# Fitting an antibody Fv to the thioesterase PaaI

The surface this antibody Fv covers on PaaI, an acyl-coenzyme A thioesterase from Actinomycetes, consists of a highly charged helix near the N terminus and the neighboring β-strands, where charged side chains mix with small nonpolar ones.

Target sequence: MTETPQSSSGQSRDEILARLEEIYANDPAVREHGVTLGEVAEGRVVLHREVTADMVNSHEICHGGFLFHLADSALAYCVATFGAAPVTRRAEITYVAPARLGAHLVATARQSVEFGRDRMIEVGIEADGQLVAWFTGHSTSPRVHA

Starting design: VH: QVQLQQSRAELARPGASVKMSCKASGYTFTTYFMQWVKQRPGQALEWIGYIDTEDGDTKNNQKFKDKATLTADKSSSTAYMQLSSLTSDDSAVYYCARRYGGLAYWGQGTTLTVSS VL: DIVLTQSPAILSVTPGDSVSLSCRASQSVKVILHWYQQRSHESPRLLITYAKTLASGIPSRFSGNGSGTDFTLNINSVETEDFGMYFCQQSSPNTRTFGGGTKLEIK

Computed backbone of the complex, before any changes:
Amino acid sequence: MTETPQSSSGQSRDEILARLEEIYANDPAVREHGVTLGEVAEGRVVLHREVTADMVNSHEICHGGFLFHLADSALAYCVATFGAAPVTRRAEITYVAPARLGAHLVATARQSVEFGRDRMIEVGIEADGQLVAWFTGHSTSPRVHA
Amino acid sequence: QVQLQQSRAELARPGASVKMSCKASGYTFTTYFMQWVKQRPGQALEWIGYIDTEDGDTKNNQKFKDKATLTADKSSSTAYMQLSSLTSDDSAVYYCARRYGGLAYWGQGTTLTVSS
Amino acid sequence: DIVLTQSPAILSVTPGDSVSLSCRASQSVKVILHWYQQRSHESPRLLITYAKTLASGIPSRFSGNGSGTDFTLNINSVETEDFGMYFCQQSSPNTRTFGGGTKLEIK
């Protein structure tokens, strides 16, 4: 399988969606944790998750690690929209506001910069329409085998 | 709090066109595509197509490519569907819907009746 | 196009019964299958997404399983509010198609 980073301006949205749904079907780290795949376009992806009782602290606020997992997952799926295999090299998250028990989390990932095999991906997480976290990740794609 | 409010029932003659609307609230309109679905009385649901509300790109079921035209207006958070060259087969309830996984949010439906 | 065949077409039960509704795809849809309920004169309501994930606000008496071509919606201890139509829907590969439905009705 070649995973060369590529401009896929010739790919249809349906081809991108089919690729991501195949990845999702085989991704227990995402699927088994209640993350669902939303809208997909080249360089843009939406993932969802509900804040459940096993995700919150004693104040019923979602632990930041779950927000990080959601954002990092969204980065990976965003890179996959280009047909590239993602390897996260560095990531940073800013926790903007608490996400509370029962909230609908929506992570929207977008590529901001591409250089060579590297991509910067920005992810905003909203809880019921309000921003709760901002994530920036640096992804690189391994060289494909010849 | 997500709401999809659809325009009122339409009565039209064969050969005419109709444009129906779906006003979204309770979420960032451009985050999600708007889906459209047809249901004739007592029949299964049929997917018509979607519009990417951020850039206006559309995908239609091949069956509806010459029938339905999808547009969106970001400033009013409203999606539109125009049905052209109406026949009695176009008499149905039409829904707009939005994903959260599957189609988690649905409008109340707009009934179209096409009769002479 | 992928055809989704639902069975049975009509299922007559008494409240409290547990039931299983079947959806068979003409070719593999992996786990990309969703279940909807539609009560009389209402819009559809999402029950299960991606074969087994319960949608927000849906009671735990609903569950889904399956992958590939064979999928099941289970309702444990049917309540009076559960009567109505049930549809499955796939969005893979390039099209979105719905099954013909199963009517769940009171015996």

Numbering is sequential along each chain. Binder residues are marked VH or VL, and all others belong to the target. Initially, the acidic CDR-H2 loop faces Arg13, Arg44 and Arg110, CDR-H1 and CDR-H3 lie against the strands, and VL reaches the helix at Asp14, Glu21 and Glu22.

All structures and effects here are computed predictions, with no laboratory measurement behind them. Each trial modifies the incumbent, the best design so far, and is compared with it.

## CDR-H3 and the strands

Trial 1 combines VH Y100M with VL N94D and is computed to be favorable, so both replacements are kept. Methionine preserves the tyrosine's packing against His48 but gives up His104 and a hydrogen bond to the Arg49 backbone. VL Asp94 makes no lasting contact. Nearby, VH Gly101 gains a backbone hydrogen bond with Leu37, suggesting that the loop settles better around a flexible side chain.

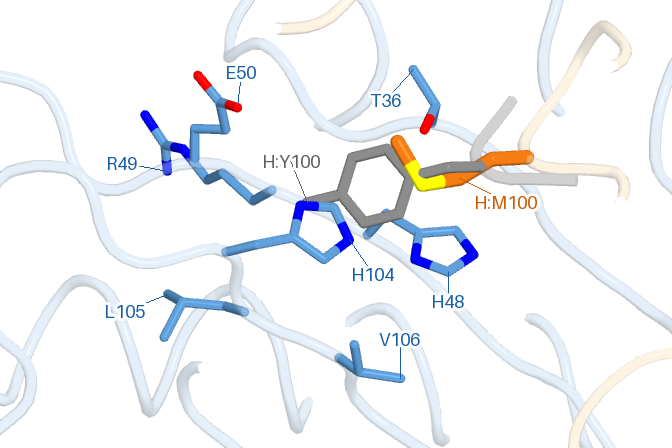
VH Y100M near His48, Arg49 and His104, with the old side chain gray, the new one orange and target residues blue. Only one of the repeated predictions is pictured each time, with dashes for its possible hydrogen bonds; the text goes by what most predictions agree on, which may be fewer bonds.

With VH R99Y and VL P93F, trial 2 is expected to be a much weaker binder, and the incumbent stays. VH Arg99 had paired with Glu21 and hydrogen-bonded to the Leu37 and Gly38 backbone, while VL Pro93 rested on Ala18. The variant cannot be placed reliably, but tyrosine probably cannot reproduce the arginine's network.

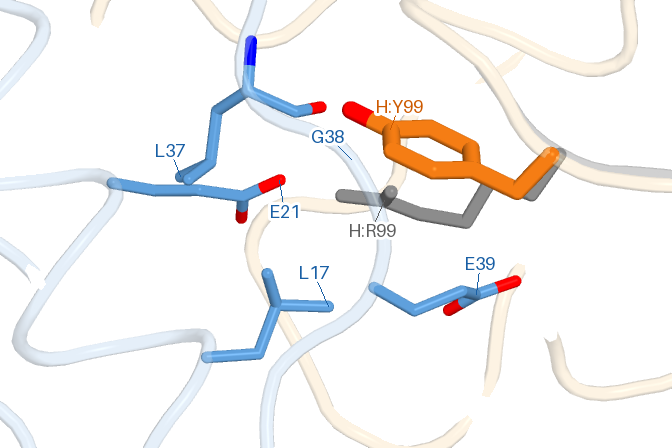
VH R99Y, laid onto the earlier design's pose, near Glu21, Leu37 and Gly38.

## Around Arg13 and Asp14

Trial 3, VH D55Y with VL P93A, is computed to be unfavorable. The tyrosine trades a salt bridge with Arg13 for contacts with Pro5, and the alanine loses Ala18. Removing an acid from this arginine-rich region may contribute.

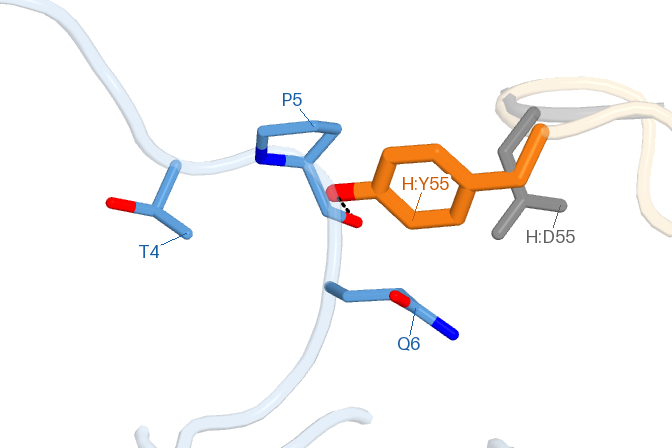
VH D55Y beside Thr4, Pro5 and Gln6, with the old binder laid onto the new pose.

VH Y50Q and VL S92M, in trial 4, are expected to give a weaker binder. Glutamine adds a hydrogen bond to Asp14, and methionine finds no partner. Contacts with Val46 and Arg44 are lost elsewhere, perhaps outweighing the new bond.

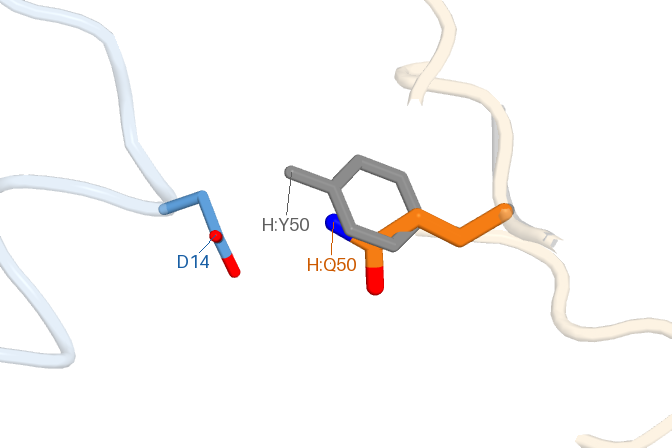
VH Y50Q beside Asp14, with the old binder laid onto the new pose.

Trial 5 pairs VH F33I with VH K59R and leaves predicted binding about the same, so neither is adopted. Isoleucine still lies against Arg13, although it loses the packing and backbone hydrogen bond with Glu39. Arginine, positive like lysine, maintains the salt bridge to Asp14.

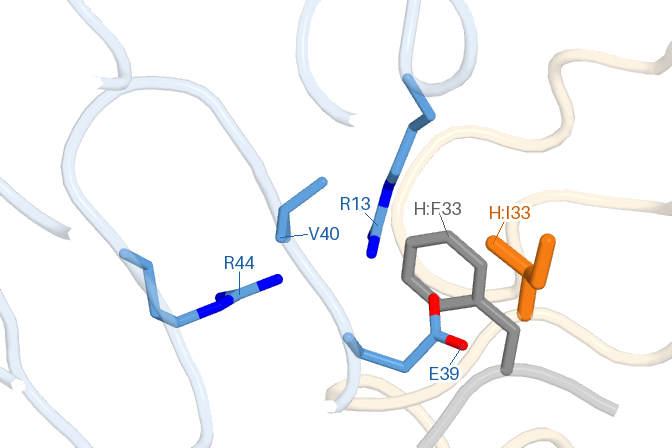
VH F33I among Arg13, Glu39, Val40 and Arg44.

In trial 6, VL P93S and VL R96H are computed to be strongly unfavorable. Both the proline's contact with Ala18 and the arginine's salt bridge to Asp14 disappear. Proline restricts the backbone, so a change in loop shape may also be involved.

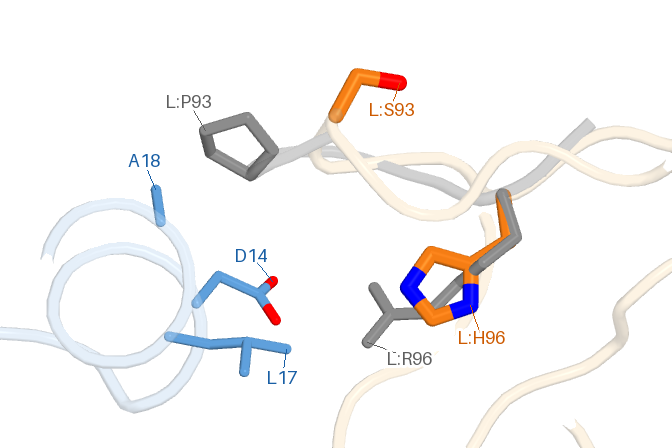
VL R96H and VL P93S near Asp14, Leu17 and Ala18.

## Between Glu39 and Glu21

Trial 7 introduces VH F33Y and VL Y50L, and a much weaker binder is expected. The new tyrosine adds hydrogen bonds to Arg13 and the Val40 backbone. Leucine, however, lacks the hydroxyl of VL Tyr50, and bonds to Glu21 and the Leu37 backbone vanish. That loss is the likelier cause, though the pair does not isolate it.

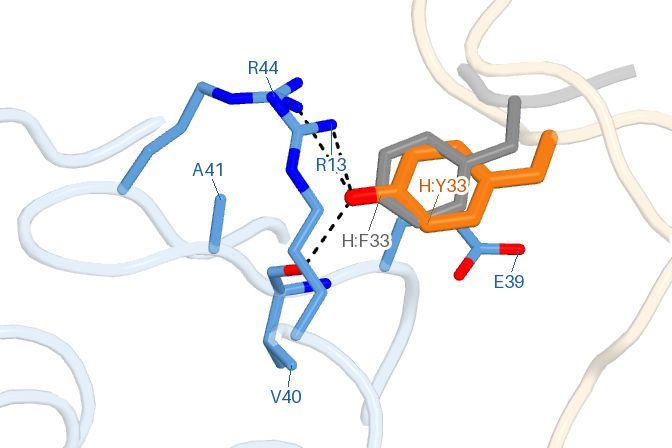
VH F33Y beside Arg13, Glu39 and Val40.

The pairing of VH F33R and VH E54F in trial 8 is computed to be unfavorable. Arginine gains salt bridges with Asp14 and Glu39, while phenylalanine forfeits those with Arg44 and Arg110. Both replacements make the binder more positive near target arginines, a plausible penalty.

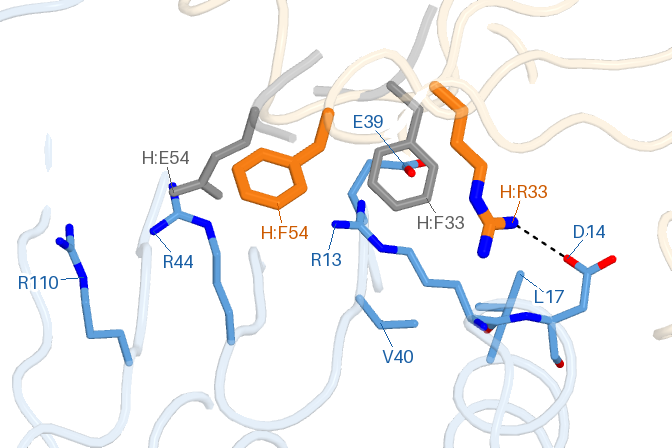
VH F33R and VH E54F with Arg13, Asp14, Glu39, Arg44 and Arg110.

For trial 9, VL I32G with VL R96S is computed to be roughly neutral, and the incumbent stands. Glycine gives up most of the packing on Glu21, and serine drops the salt bridge to Asp14. That bridge thus appears dispensable, which shifts suspicion in trial 6 toward the loss of proline or the histidine itself.

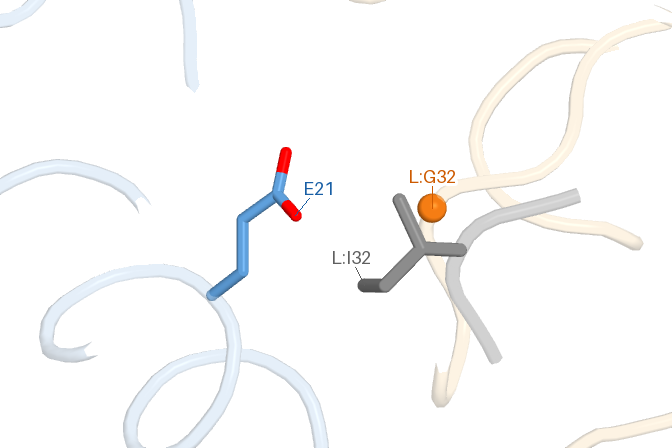
VL I32G beside Glu21.

Trial 10 carries VL V31K and VL S91H and is expected to be a stronger binder, becoming the incumbent. Histidine hydrogen-bonds to Glu21, which the shorter serine only grazed, while lysine abandons the valine's contacts with Ala25 and Arg31. The added bond may explain the gain, but VH Thr28 and VH Tyr32 also acquire hydrogen bonds, to Glu126 and His48 respectively.

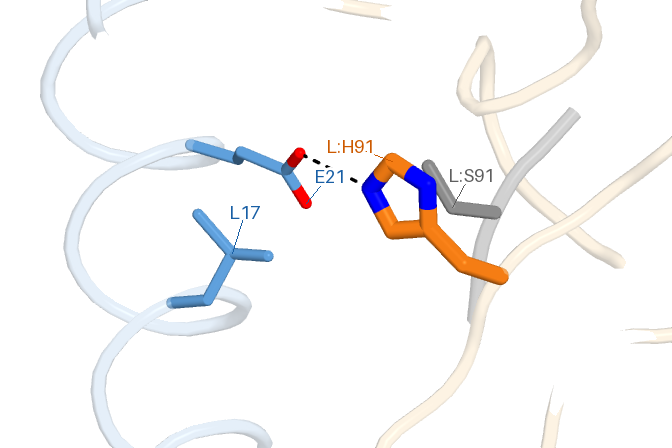
VL S91H near Leu17 and Glu21.

## CDR-L3 and the VH loops

VH D55L and VL P93Y make up trial 11, which is computed to be highly unfavorable. Leucine cannot form the salt bridge to Arg13, and tyrosine loses the proline's packing against Glu15 and Ala18. As in trial 3, charge and loop shape probably change together.

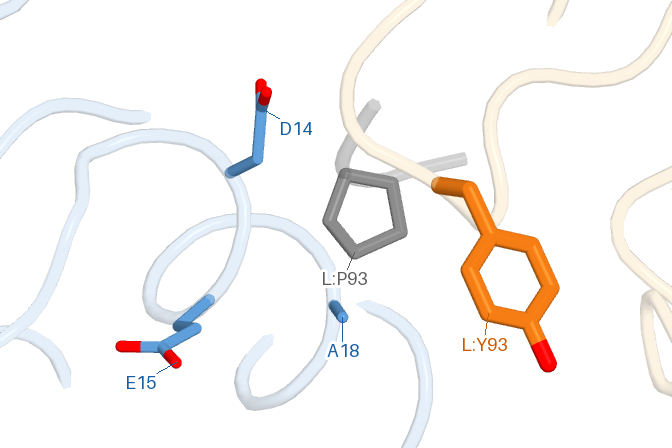
VL P93Y near Asp14, Glu15 and Ala18.

Trial 12, with VH Y32K and VL P93A, is expected to be a far weaker binder. No dependable pose emerges. In the incumbent, VH Tyr32 lies against Glu39 and His48 and hydrogen-bonds to the latter, a role that a flexible lysine may fill poorly.

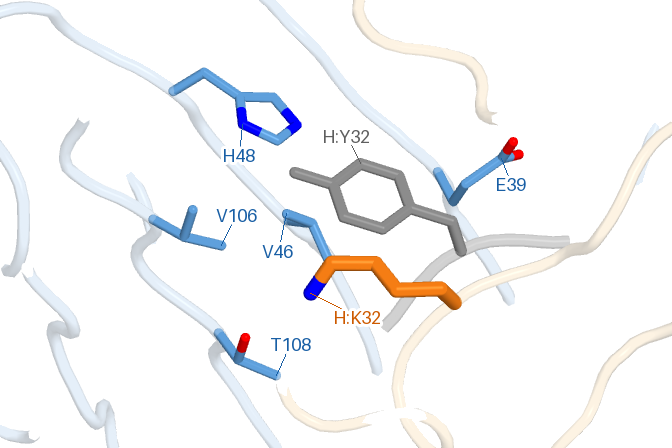
VH Y32K with Glu39, Val46 and His48.

In trial 13, VH T31V with VH F33P is computed to be very unfavorable. Again the pose is uncertain. The threonine had touched Val46, and the phenylalanine Arg13 and Glu39. Proline cannot donate a backbone hydrogen bond, but trial 5 tolerated losing that bond, so distortion of CDR-H1 is a better guess.

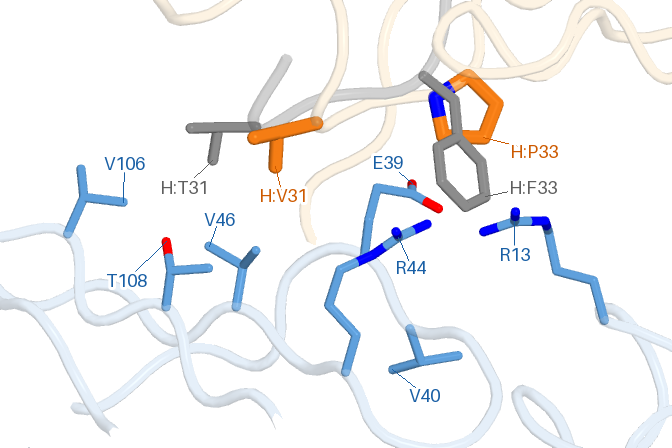
VH F33P and VH T31V near Arg13, Glu39 and Val46.

## The helix and the rim of the site

Trial 14 brings in VH D57G and VL I32N, is computed to be favorable, and supplies the new incumbent. Asparagine turns nonpolar packing on Glu21 into a hydrogen bond, which should suit a carboxylate. Glycine surrenders a salt bridge to Arg13, and the contacts reveal no benefit from that replacement.

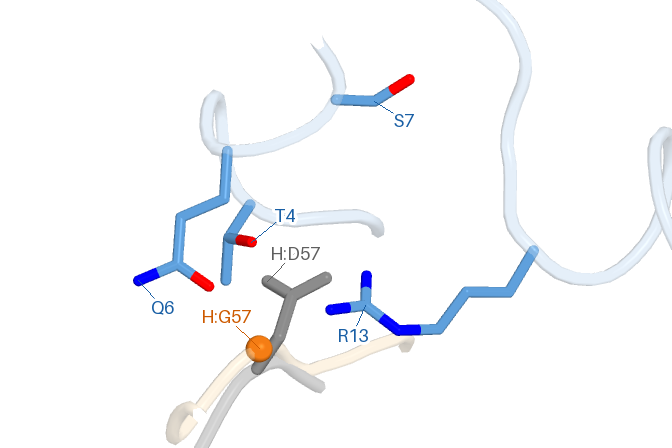
VH D57G near Thr4, Gln6, Ser7 and Arg13.

From VL N32L and VL P93Q, in trial 15, a weaker binder is expected. Leucine returns to nonpolar packing on Glu21, and glutamine loses the proline's now faint contact with the helix. This fits a preference for a donor beside Glu21, although the proline replacement confounds the test.

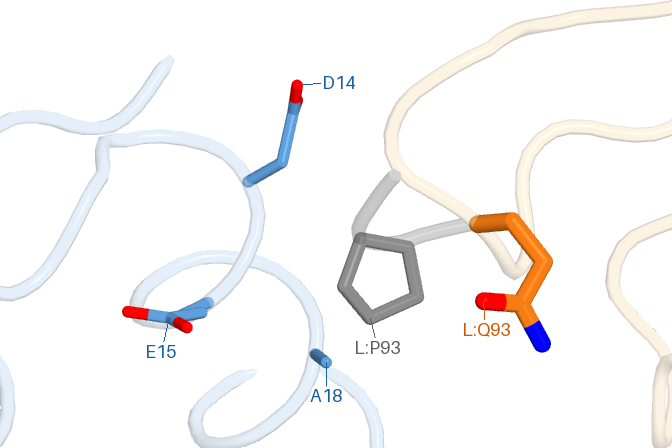
VL P93Q beside Asp14, Glu15 and Ala18.

Trial 16 joins VH T31N to VL P93G and is computed to be unfavorable. Asparagine keeps Val46 and adds a hydrogen bond to Thr108, while VH Tyr50 stops packing against Asp14. These contacts explain little, but glycine may loosen CDR-L3.

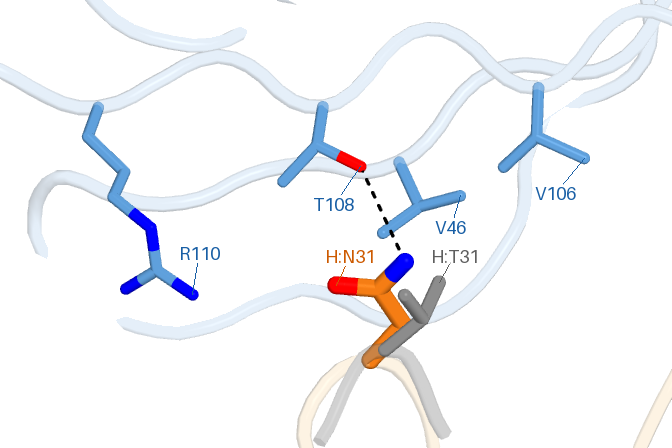
VH T31N with Val46, Val106, Thr108 and Arg110.

VH D55E and VH M100L, in trial 17, leave expected binding essentially unchanged and are not retained. Glutamate keeps the salt bridges to Arg13 and Arg44, and leucine still rests on His48, so the chemistry is conserved at both sites.

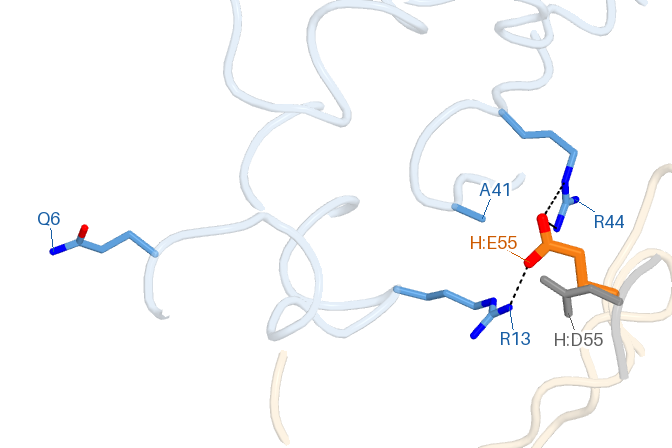
VH D55E near Arg13, Ala41 and Arg44.

## The whole interface

The best design is that of trial 14, which is expected to be a much stronger binder than the start and has a confidently predicted interface. It carries VH D57G and Y100M, together with VL V31K, I32N, S91H and N94D.

Final design: VH: QVQLQQSRAELARPGASVKMSCKASGYTFTTYFMQWVKQRPGQALEWIGYIDTEDGGTKNNQKFKDKATLTADKSSSTAYMQLSSLTSDDSAVYYCARRMGGLAYWGQGTTLTVSS VL: DIVLTQSPAILSVTPGDSVSLSCRASQSVKKNLHWYQQRSHESPRLLITYAKTLASGIPSRFSGNGSGTDFTLNINSVETEDFGMYFCQQHSPDTRTFGGGTKLEIK

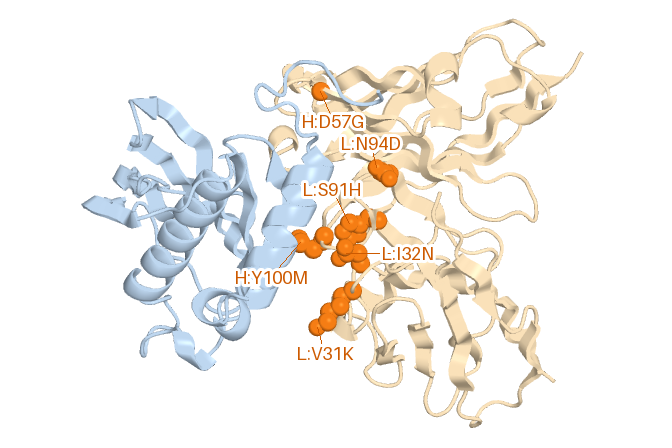
The final complex, with the target pale blue, the binder pale orange and side chains that differ from the start as orange spheres.

Because replacements came in pairs, single-position preferences remain inferences. On the helix, the predictions favor hydrogen-bond donors around Glu21, supplied by VL Asn32, VL Tyr50 and VL His91. Facing Arg13, Arg44 and Arg110, they favor acids at VH 52, 54 and 55, although the acid at VH 57 can go. Along the strands, they favor VH Tyr32 against His48, VH Arg99 by Gly38 and Glu39, and nonpolar side chains at VH 33 (phenylalanine or isoleucine) and VH 100 (methionine or leucine).

They argue against proline at VH 33, bulky uncharged residues at VH 54 and 55, and leucine in place of a donor to Glu21. They also favor keeping VL Pro93: it makes little contact, yet every variant that replaces it is computed to be unfavorable.